# A nanobody against the helical face of a DUF4398 protein

Our target was a DUF4398 domain-containing protein from a Porphyromonadaceae bacterium, possibly just one domain of it. The site was mostly helical, with hydrophobic and aromatic side chains lying beside lysines and arginines.

Here is the target: MKKMTGLSMVLAGYFLMISCGGIDSDAKKAAELTNQSIRQSVDLELEKSQKTYHKAQALIEKHKNTKTWNEFNRLYKMYRDQEKASPEP

And here is the starting nanobody: QVQLAETGGGLVQPGGARTLSCAASESIFNFHILGWYRQAPGKPRELVAEIILGWLPLYGDSLKGRFTISRDNAANTVNLQMNNLAPEDTALYYCNAERYRAGRWYAYWGQGTQVTVSS

A model of the two together, with the target as the first chain:
Amino acid sequence: MKKMTGLSMVLAGYFLMISCGGIDSDAKKAAELTNQSIRQSVDLELEKSQKTYHKAQALIEKHKNTKTWNEFNRLYKMYRDQEKASPEP
Amino acid sequence: QVQLAETGGGLVQPGGARTLSCAASESIFNFHILGWYRQAPGKPRELVAEIILGWLPLYGDSLKGRFTISRDNAANTVNLQMNNLAPEDTALYYCNAERYRAGRWYAYWGQGTQVTVSS
Repeated sequence: MKKMTGLSMVLAGYFLMISCGGIDSDAKKAAELTNQSIRQSVDLELEKSQKTYHKAQALIEKHKNTKTWNEFNRLYKMYRDQEKASPEP
Repeated sequence: QVQLAETGGGLVQPGGARTLSCAASESIFNFHILGWYRQAPGKPRELVAEIILGWLPLYGDSLKGRFTISRDNAANTVNLQMNNLAPEDTALYYCNAERYRAGRWYAYWGQGTQVTVSS
């Protein structure tokens, strides 16, 4: 905390990076890869689909056994649903 | 018309176990996402468990391995095994099925089955 006051502006940027970088970035990427794997499956690109989902799984597993899991999982679900809403009729 | 029907709810004592089943009106393999959700009074609906493309399940927050989702091919059901139930697990449990087809997402929900954990 003390290095946060002397580094207040850096910690504000650092908190944004922590909040948006590691957990948020991973959750967003995992969501994109999950939705992409489903589209590849529909297009019968089954080997590609499996590889794409494996990349999503790697990001999920990175957080699964850590204290970041609850935040990651919430953001992952949010981004998955957001991606689905993007192709509105 | 896709129909999903949940069974297995009811009153359970703390520490108890229960299996919920979701029967589908068509093959469960026609869906890309199969899941169980729950909603307690005054709370938003939350994910309990899901299977995406038949791969490893994903589980919601704080379930700590007490819940297991699976598919029963012979029965054409998606099941949720719940162990070591606690009062905080009291909720209306919903089956969910989703698929992506022709550029569109389709989502289907059951009516829900109530699980009540009380001493």

Numbering runs sequentially along each chain, without an antibody scheme. Every structure and outcome you will meet was computed, and nothing was measured.

At the start, the binder's H32, I33, I52, L53 and W105 gathered around the target's I38, while its E50 and E98 formed salt bridges to the target's K77, R80 and K84. Each design was built on the best one so far, which I'll call the baseline.

## CDR3 and the flank of CDR2

We began with G103S, at a CDR3 glycine with no lasting hold on the target. Engagement was predicted to be preserved. Serine made no lasting contact either, so this position probably mattered little to the interface, and the baseline stayed.

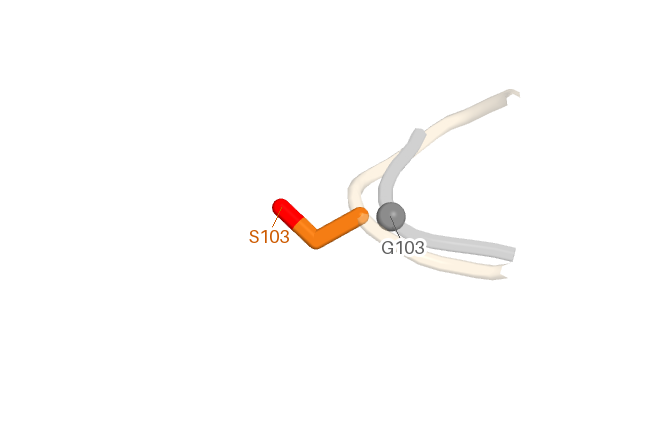
G103S, with no target residue near enough to draw; close-ups show old side chains in gray, new ones in orange and target residues in blue. Dashes in these pictures mark polar contacts in a single prediction; the text counts only contacts that most of the models share.

Next came L56F, Y59L and Y100D together. The binder's L56 had grazed the target's Y53 and Q57, its Y59 had grazed W69 and N73, and its Y100 had rested on R39 and V42. Predicted affinity was lower. F56 settled against the target's Y53, but L59 made no stable contact and D100 kept only V42. Losing the tyrosine rings may have cost more than the phenylalanine offered, though we can't separate these mutations.

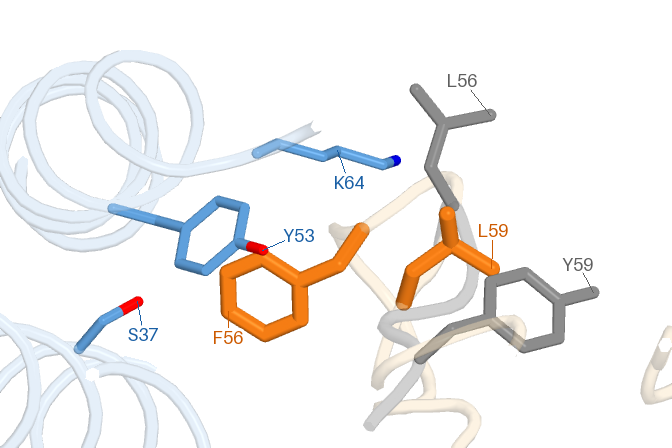
L56F and Y59L near target S37, Y53 and K64, with the old binder laid onto the new pose.

E98A replaced the CDR3 glutamate that paired with the target's K84. In the models, it came out far behind the baseline. No reliable binding pose emerged. Alanine offers lysine neither a charge nor a hydrogen bond, so that pairing may have helped anchor the nanobody.

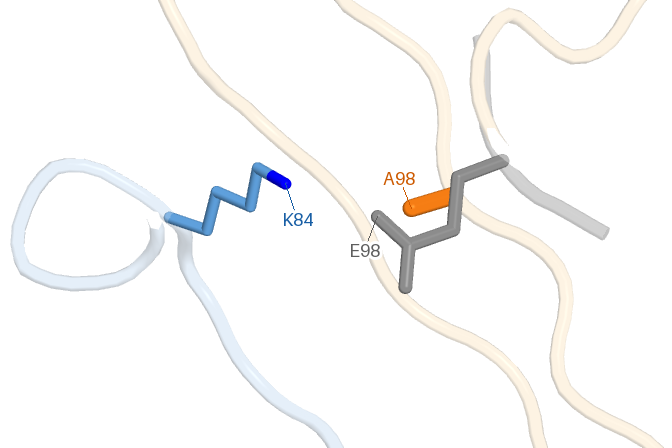
E98A beside target K84.

## Around the target's Y53 and K84

W55R changed a CDR2 tryptophan that lay across the target's S37, S49, Q50 and Y53. This design outperformed the baseline in the predictions and took its place. Arginine still leaned on Y53, and it hydrogen-bonded to S37 and S49. A long, flexible side chain with a polar tip plausibly suited this rather polar patch better than a rigid ring.

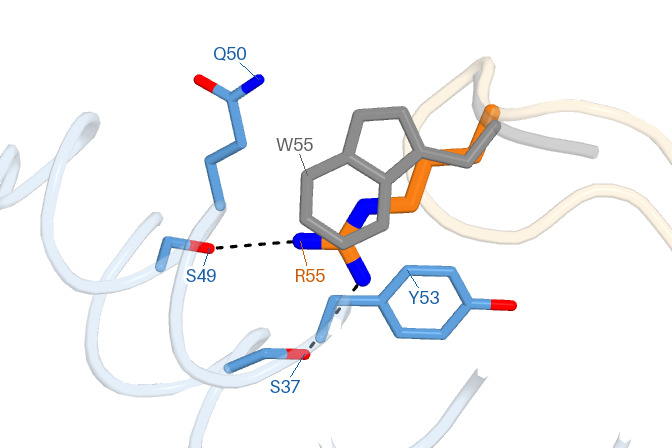
W55R among target S37, S49, Q50 and Y53.

W105R made the same substitution in CDR3, where the tryptophan touched the target's I38 and K84. The binder's engagement was predicted to be impaired. Arginine moved to the target's D81 and the backbone of E83, and the binder's E98 lost its salt bridge to K84. Here the broad ring probably mattered, covering both a hydrophobic side chain and the lysine's carbon stem.

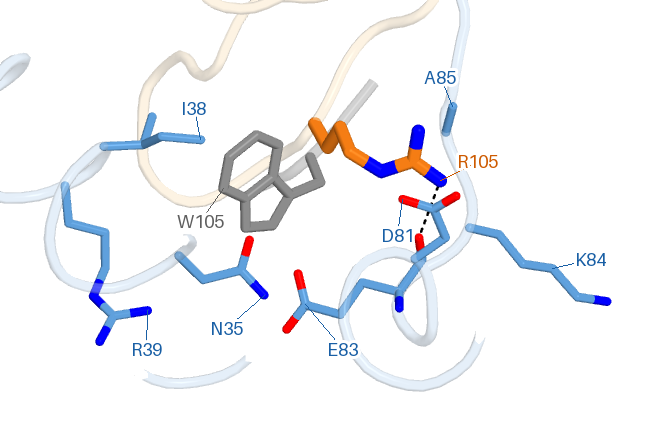
W105R with target residues including I38, D81, E83 and K84.

With E98S we returned to the glutamate paired with the target's K84. Its modelled affinity was lower than the baseline's. Serine touched K84 and hydrogen-bonded to it, but could not form a salt bridge. Taken with the alanine result, this suggests that a polar group helps here and a negative charge helps more.

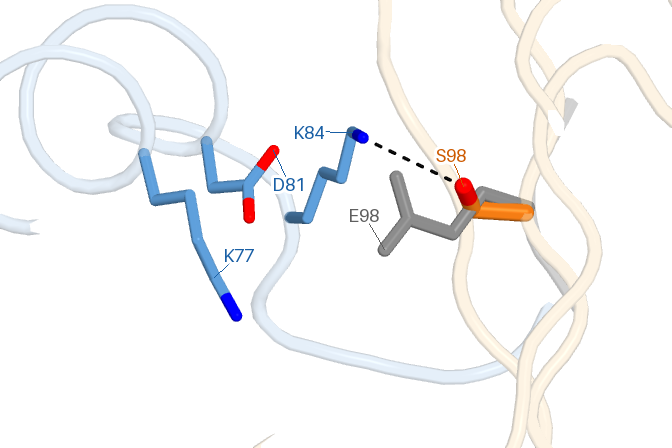
E98S near target K77, D81 and K84.

## CDR1 and CDR2 around the target's I38

L53M altered the binder leucine that sat against the target's I38 and S41. It was predicted to come out ahead, and became the baseline. Methionine kept I38, and its flexibility may have let CDR2 reseat: the binder's I52 moved from I38 to the target's Y76 and R80, and its L56 met Y53. Notice that the binder's R55 lost its serine hydrogen bonds, so those were apparently dispensable.

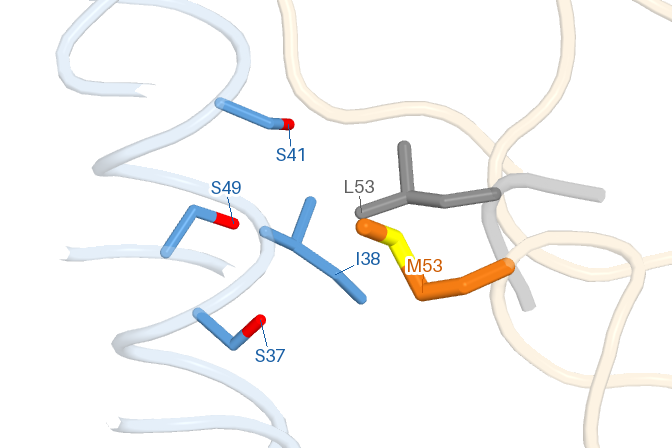
L53M near target S37, I38, S41 and S49.

H32N replaced a CDR1 histidine resting on the target's I38. In the calculations, it underperformed the baseline. Asparagine still touched I38, but the binder's I52 swung back there from Y76 and R80, and its L56 left the target's Y53. The cost seemed to lie in that CDR2 rearrangement.

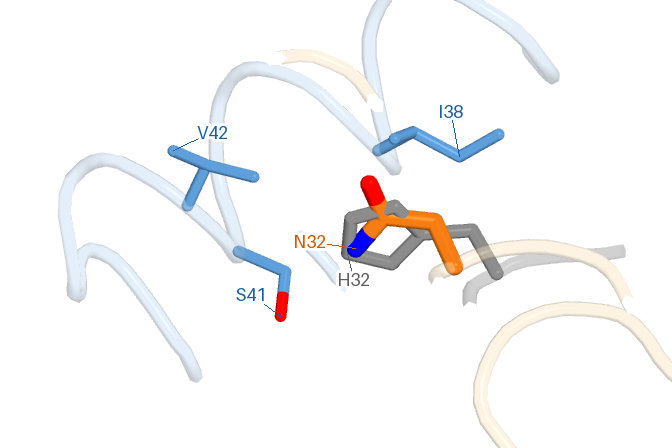
H32N beside target I38, S41 and V42.

P57T changed a CDR2 proline that only brushed the target's K64. Binding was expected to be preserved, and the baseline stayed. Threonine brushed K64 too. The binder's L47 came off the target's K77, and its I52 off Y76, with no evident penalty. Position 57 was probably too peripheral to matter much.

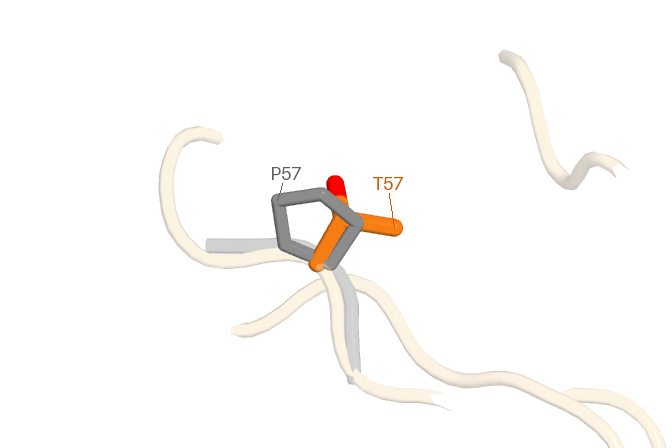
P57T, with no target residue near enough to draw.

I52V shortened the binder isoleucine lying against the target's Y76 and R80. Predicted affinity was far lower. Valine touched the target's Y53 instead. The binder's L47 left K77, its L56 left Y53, and its Y59 lost a backbone hydrogen bond to the target's N73. That single missing carbon may have been enough to unsettle the whole neighbourhood.

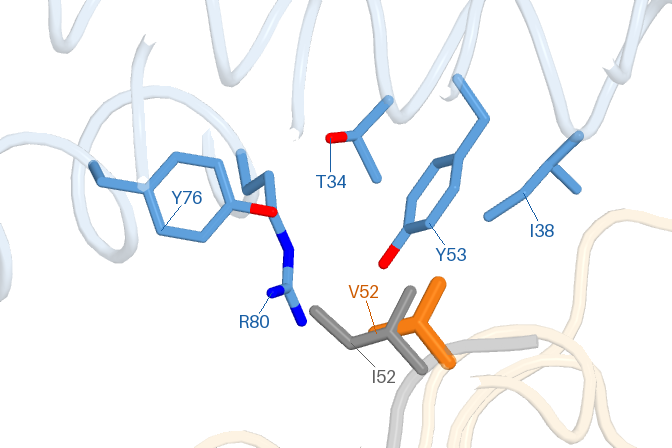
I52V among target T34, I38, Y53, Y76 and R80.

## Across the loops, from the target's I38 to K84

The next design combined H32N, P57T and A107I. The histidine had touched the target's I38, the proline had skimmed K64, and the CDR3 alanine had no persistent partner. The models put it ahead of the baseline, so all these mutations were carried forward. N32 and T57 kept their predecessors' contacts, while I107 reached the target's K84. The binder's M53 also gained S37, and its L56 gained I60. Isoleucine against the lysine's stem is a tempting explanation, since neither companion had helped alone. But A107I was never tested by itself, so the credit belongs to the combination.

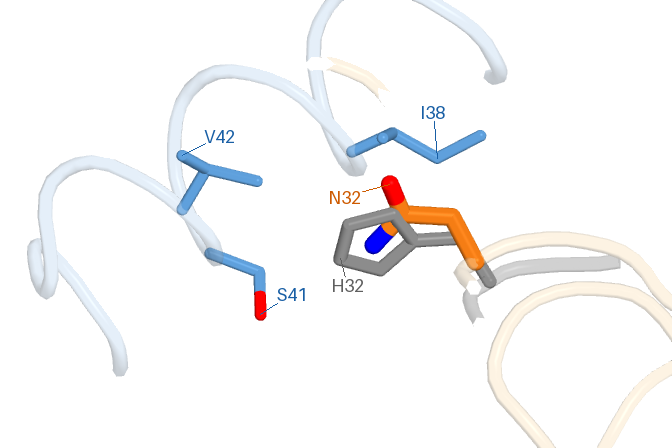
H32N next to target I38, S41 and V42.

I52L swapped the binder's isoleucine, now resting on the target's R80, for its isomer. This design fell far short of the baseline in the predictions. Leucine still touched R80, but the binder's L56 lost the target's I60, and its L58 lost W69. Together with the valine result, that suggests CDR2 needed both the length and the branching of isoleucine.

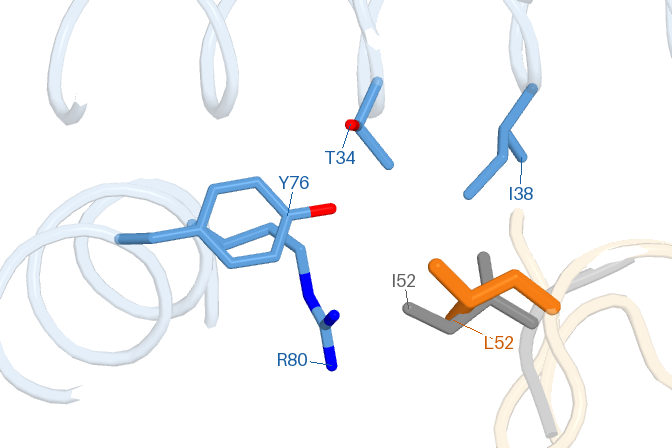
I52L among target T34, I38, Y76 and R80.

Then came R55L, L56V and I107L. The binder's R55 had touched the target's Y53, its L56 both Y53 and I60, and its I107 had touched K84. Engagement was predicted to be impaired. L55 held no stable contact, V56 kept only Y53, and L107 moved to the target's D81. The pose shifted, taking the framework's Y37 and L47 off the target's K77. Shorter CDR2 side chains may have contributed, but no single mutation can be blamed.

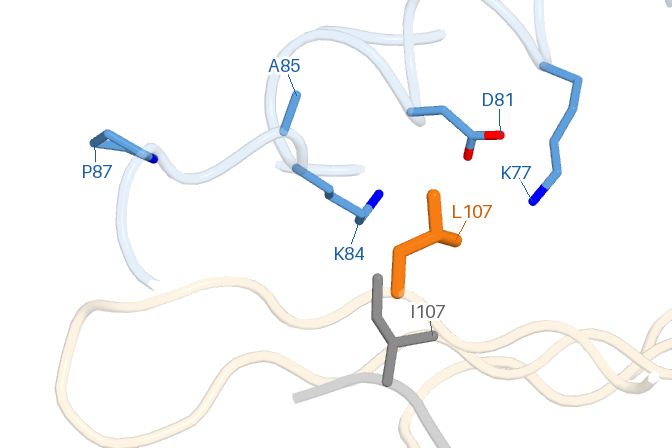
I107L with target K77, D81, K84, A85 and P87.

I52P, L56F and Y100K changed binder residues that lay, respectively, on the target's R80, on Y53 and I60, and on R39 and V42. The computed affinity was far lower. The models settled on no trustworthy pose. Proline at the sensitive position 52 is one suspect, and a lysine facing the target's R39 is another, but their effects could not be untangled.

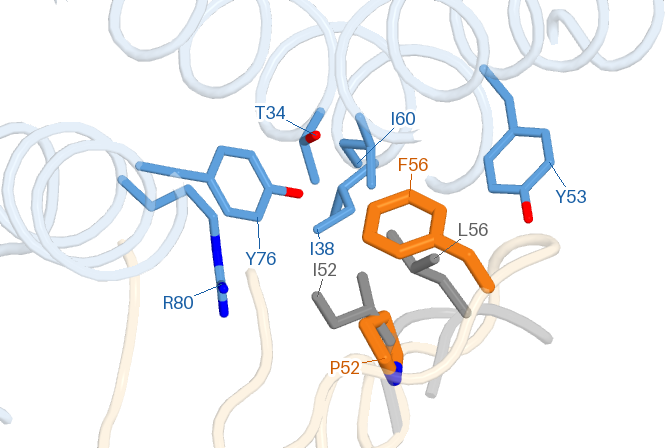
L56F and I52P laid onto the earlier design's pose, with target residues including I38, Y53, I60 and R80.

We moved on to N32H, A102R and I107M. The binder's N32 had touched the target's I38, its A102 had no regular partner, and its I107 had leaned on K84. This design was predicted to come out behind the baseline. Histidine kept I38, arginine found no partner, and methionine only grazed the target's D81. The binder's E98 also drew close to D81, bringing like charges together, while its I52 left R80. A poorer fit around K84 is plausible, although this design didn't isolate it.

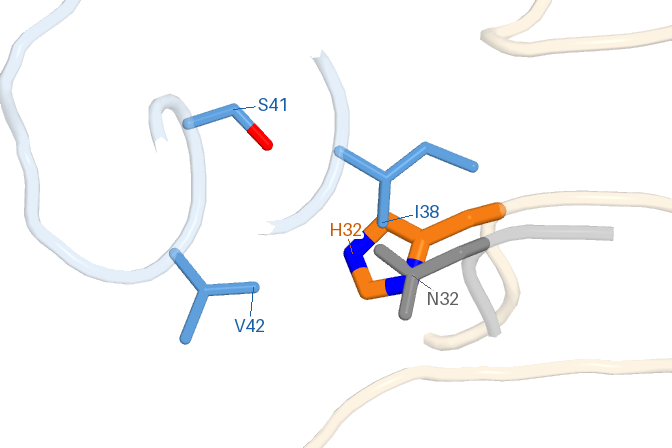
N32H beside target I38, S41 and V42.

N32R, I33L and R55T replaced the CDR1 residues on the target's I38 and the arginine on its Y53. In the models, the set underperformed the baseline. R32 and L33 both kept I38, R32 hydrogen-bonded to the target's S41, and T55 to Y53. Meanwhile the binder's M53 lost S37 and its L56 lost I60. The new hydrogen bonds perhaps failed to repay the lost packing, though the contacts don't reveal which mutation was responsible.

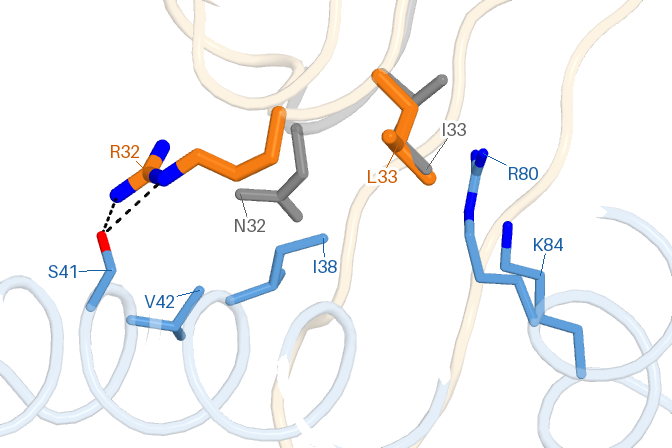
N32R and I33L with target I38, S41, V42, R80 and K84.

N32V, M53F and E98W changed the binder's asparagine on the target's I38, its methionine on S37, I38 and Y53, and its glutamate paired with K84. Binding was expected to be severely impaired. No dependable pose was found. Removing the glutamate's charge fits the earlier losses at position 98, but the added bulk or the CDR1 change could also have mattered.

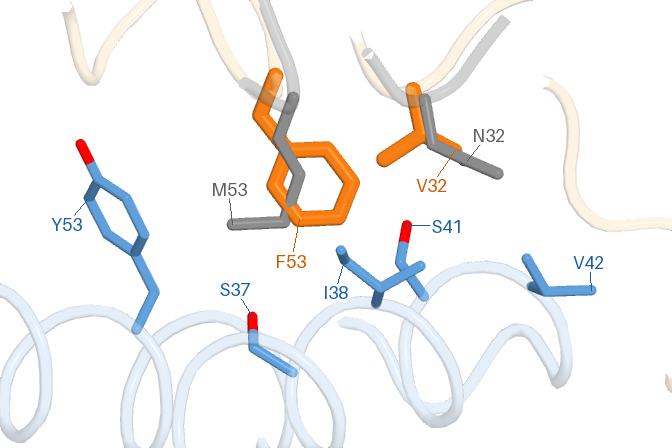
M53F and N32V near target S37, I38, S41, V42 and Y53.

## What this target wants

The best design overall carried H32N, L53M, W55R, P57T and A107I. It was predicted to bind far better than the starting nanobody, with a confidently modelled interface.

Here is its sequence: QVQLAETGGGLVQPGGARTLSCAASESIFNFNILGWYRQAPGKPRELVAEIIMGRLTLYGDSLKGRFTISRDNAANTVNLQMNNLAPEDTALYYCNAERYRAGRWYIYWGQGTQVTVSS

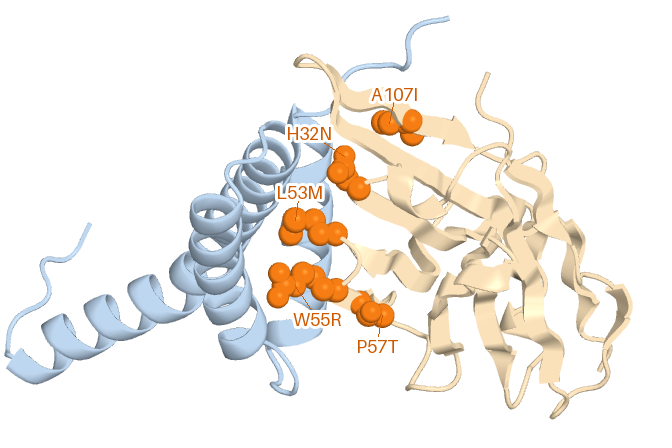
The whole final complex, with the target in pale blue, the binder in pale orange and side chains that differ from the start as orange spheres.

So what did the predictions favor? At the target's K84, they favored a negative charge at binder position 98, with tryptophan at 105 spanning across to the target's I38. Isoleucine at 107 joined them, though its support came only from combined mutations.

In CDR2, they favored isoleucine specifically at 52, against the target's R80, flexible methionine at 53, beside I38, and arginine at 55, along Y53. The binder's L56 and L58 covered the target's Y53, I60, W69 and Y76, while its N32 and I33 rested on I38 and its Y100 on R39 and V42. The binder's Y37, L47 and E50 met the target's K77 and R80, but were never varied. Positions 57 and 103 tolerated the small polar residues tried.

The predictions argued against neutralizing binder position 98, reshaping 52 even conservatively, or trading the ring at 105 for arginine. Above all, they favored keeping the salt bridge to the target's K84 amid well-fitted packing, which new hydrogen bonds did not seem to replace.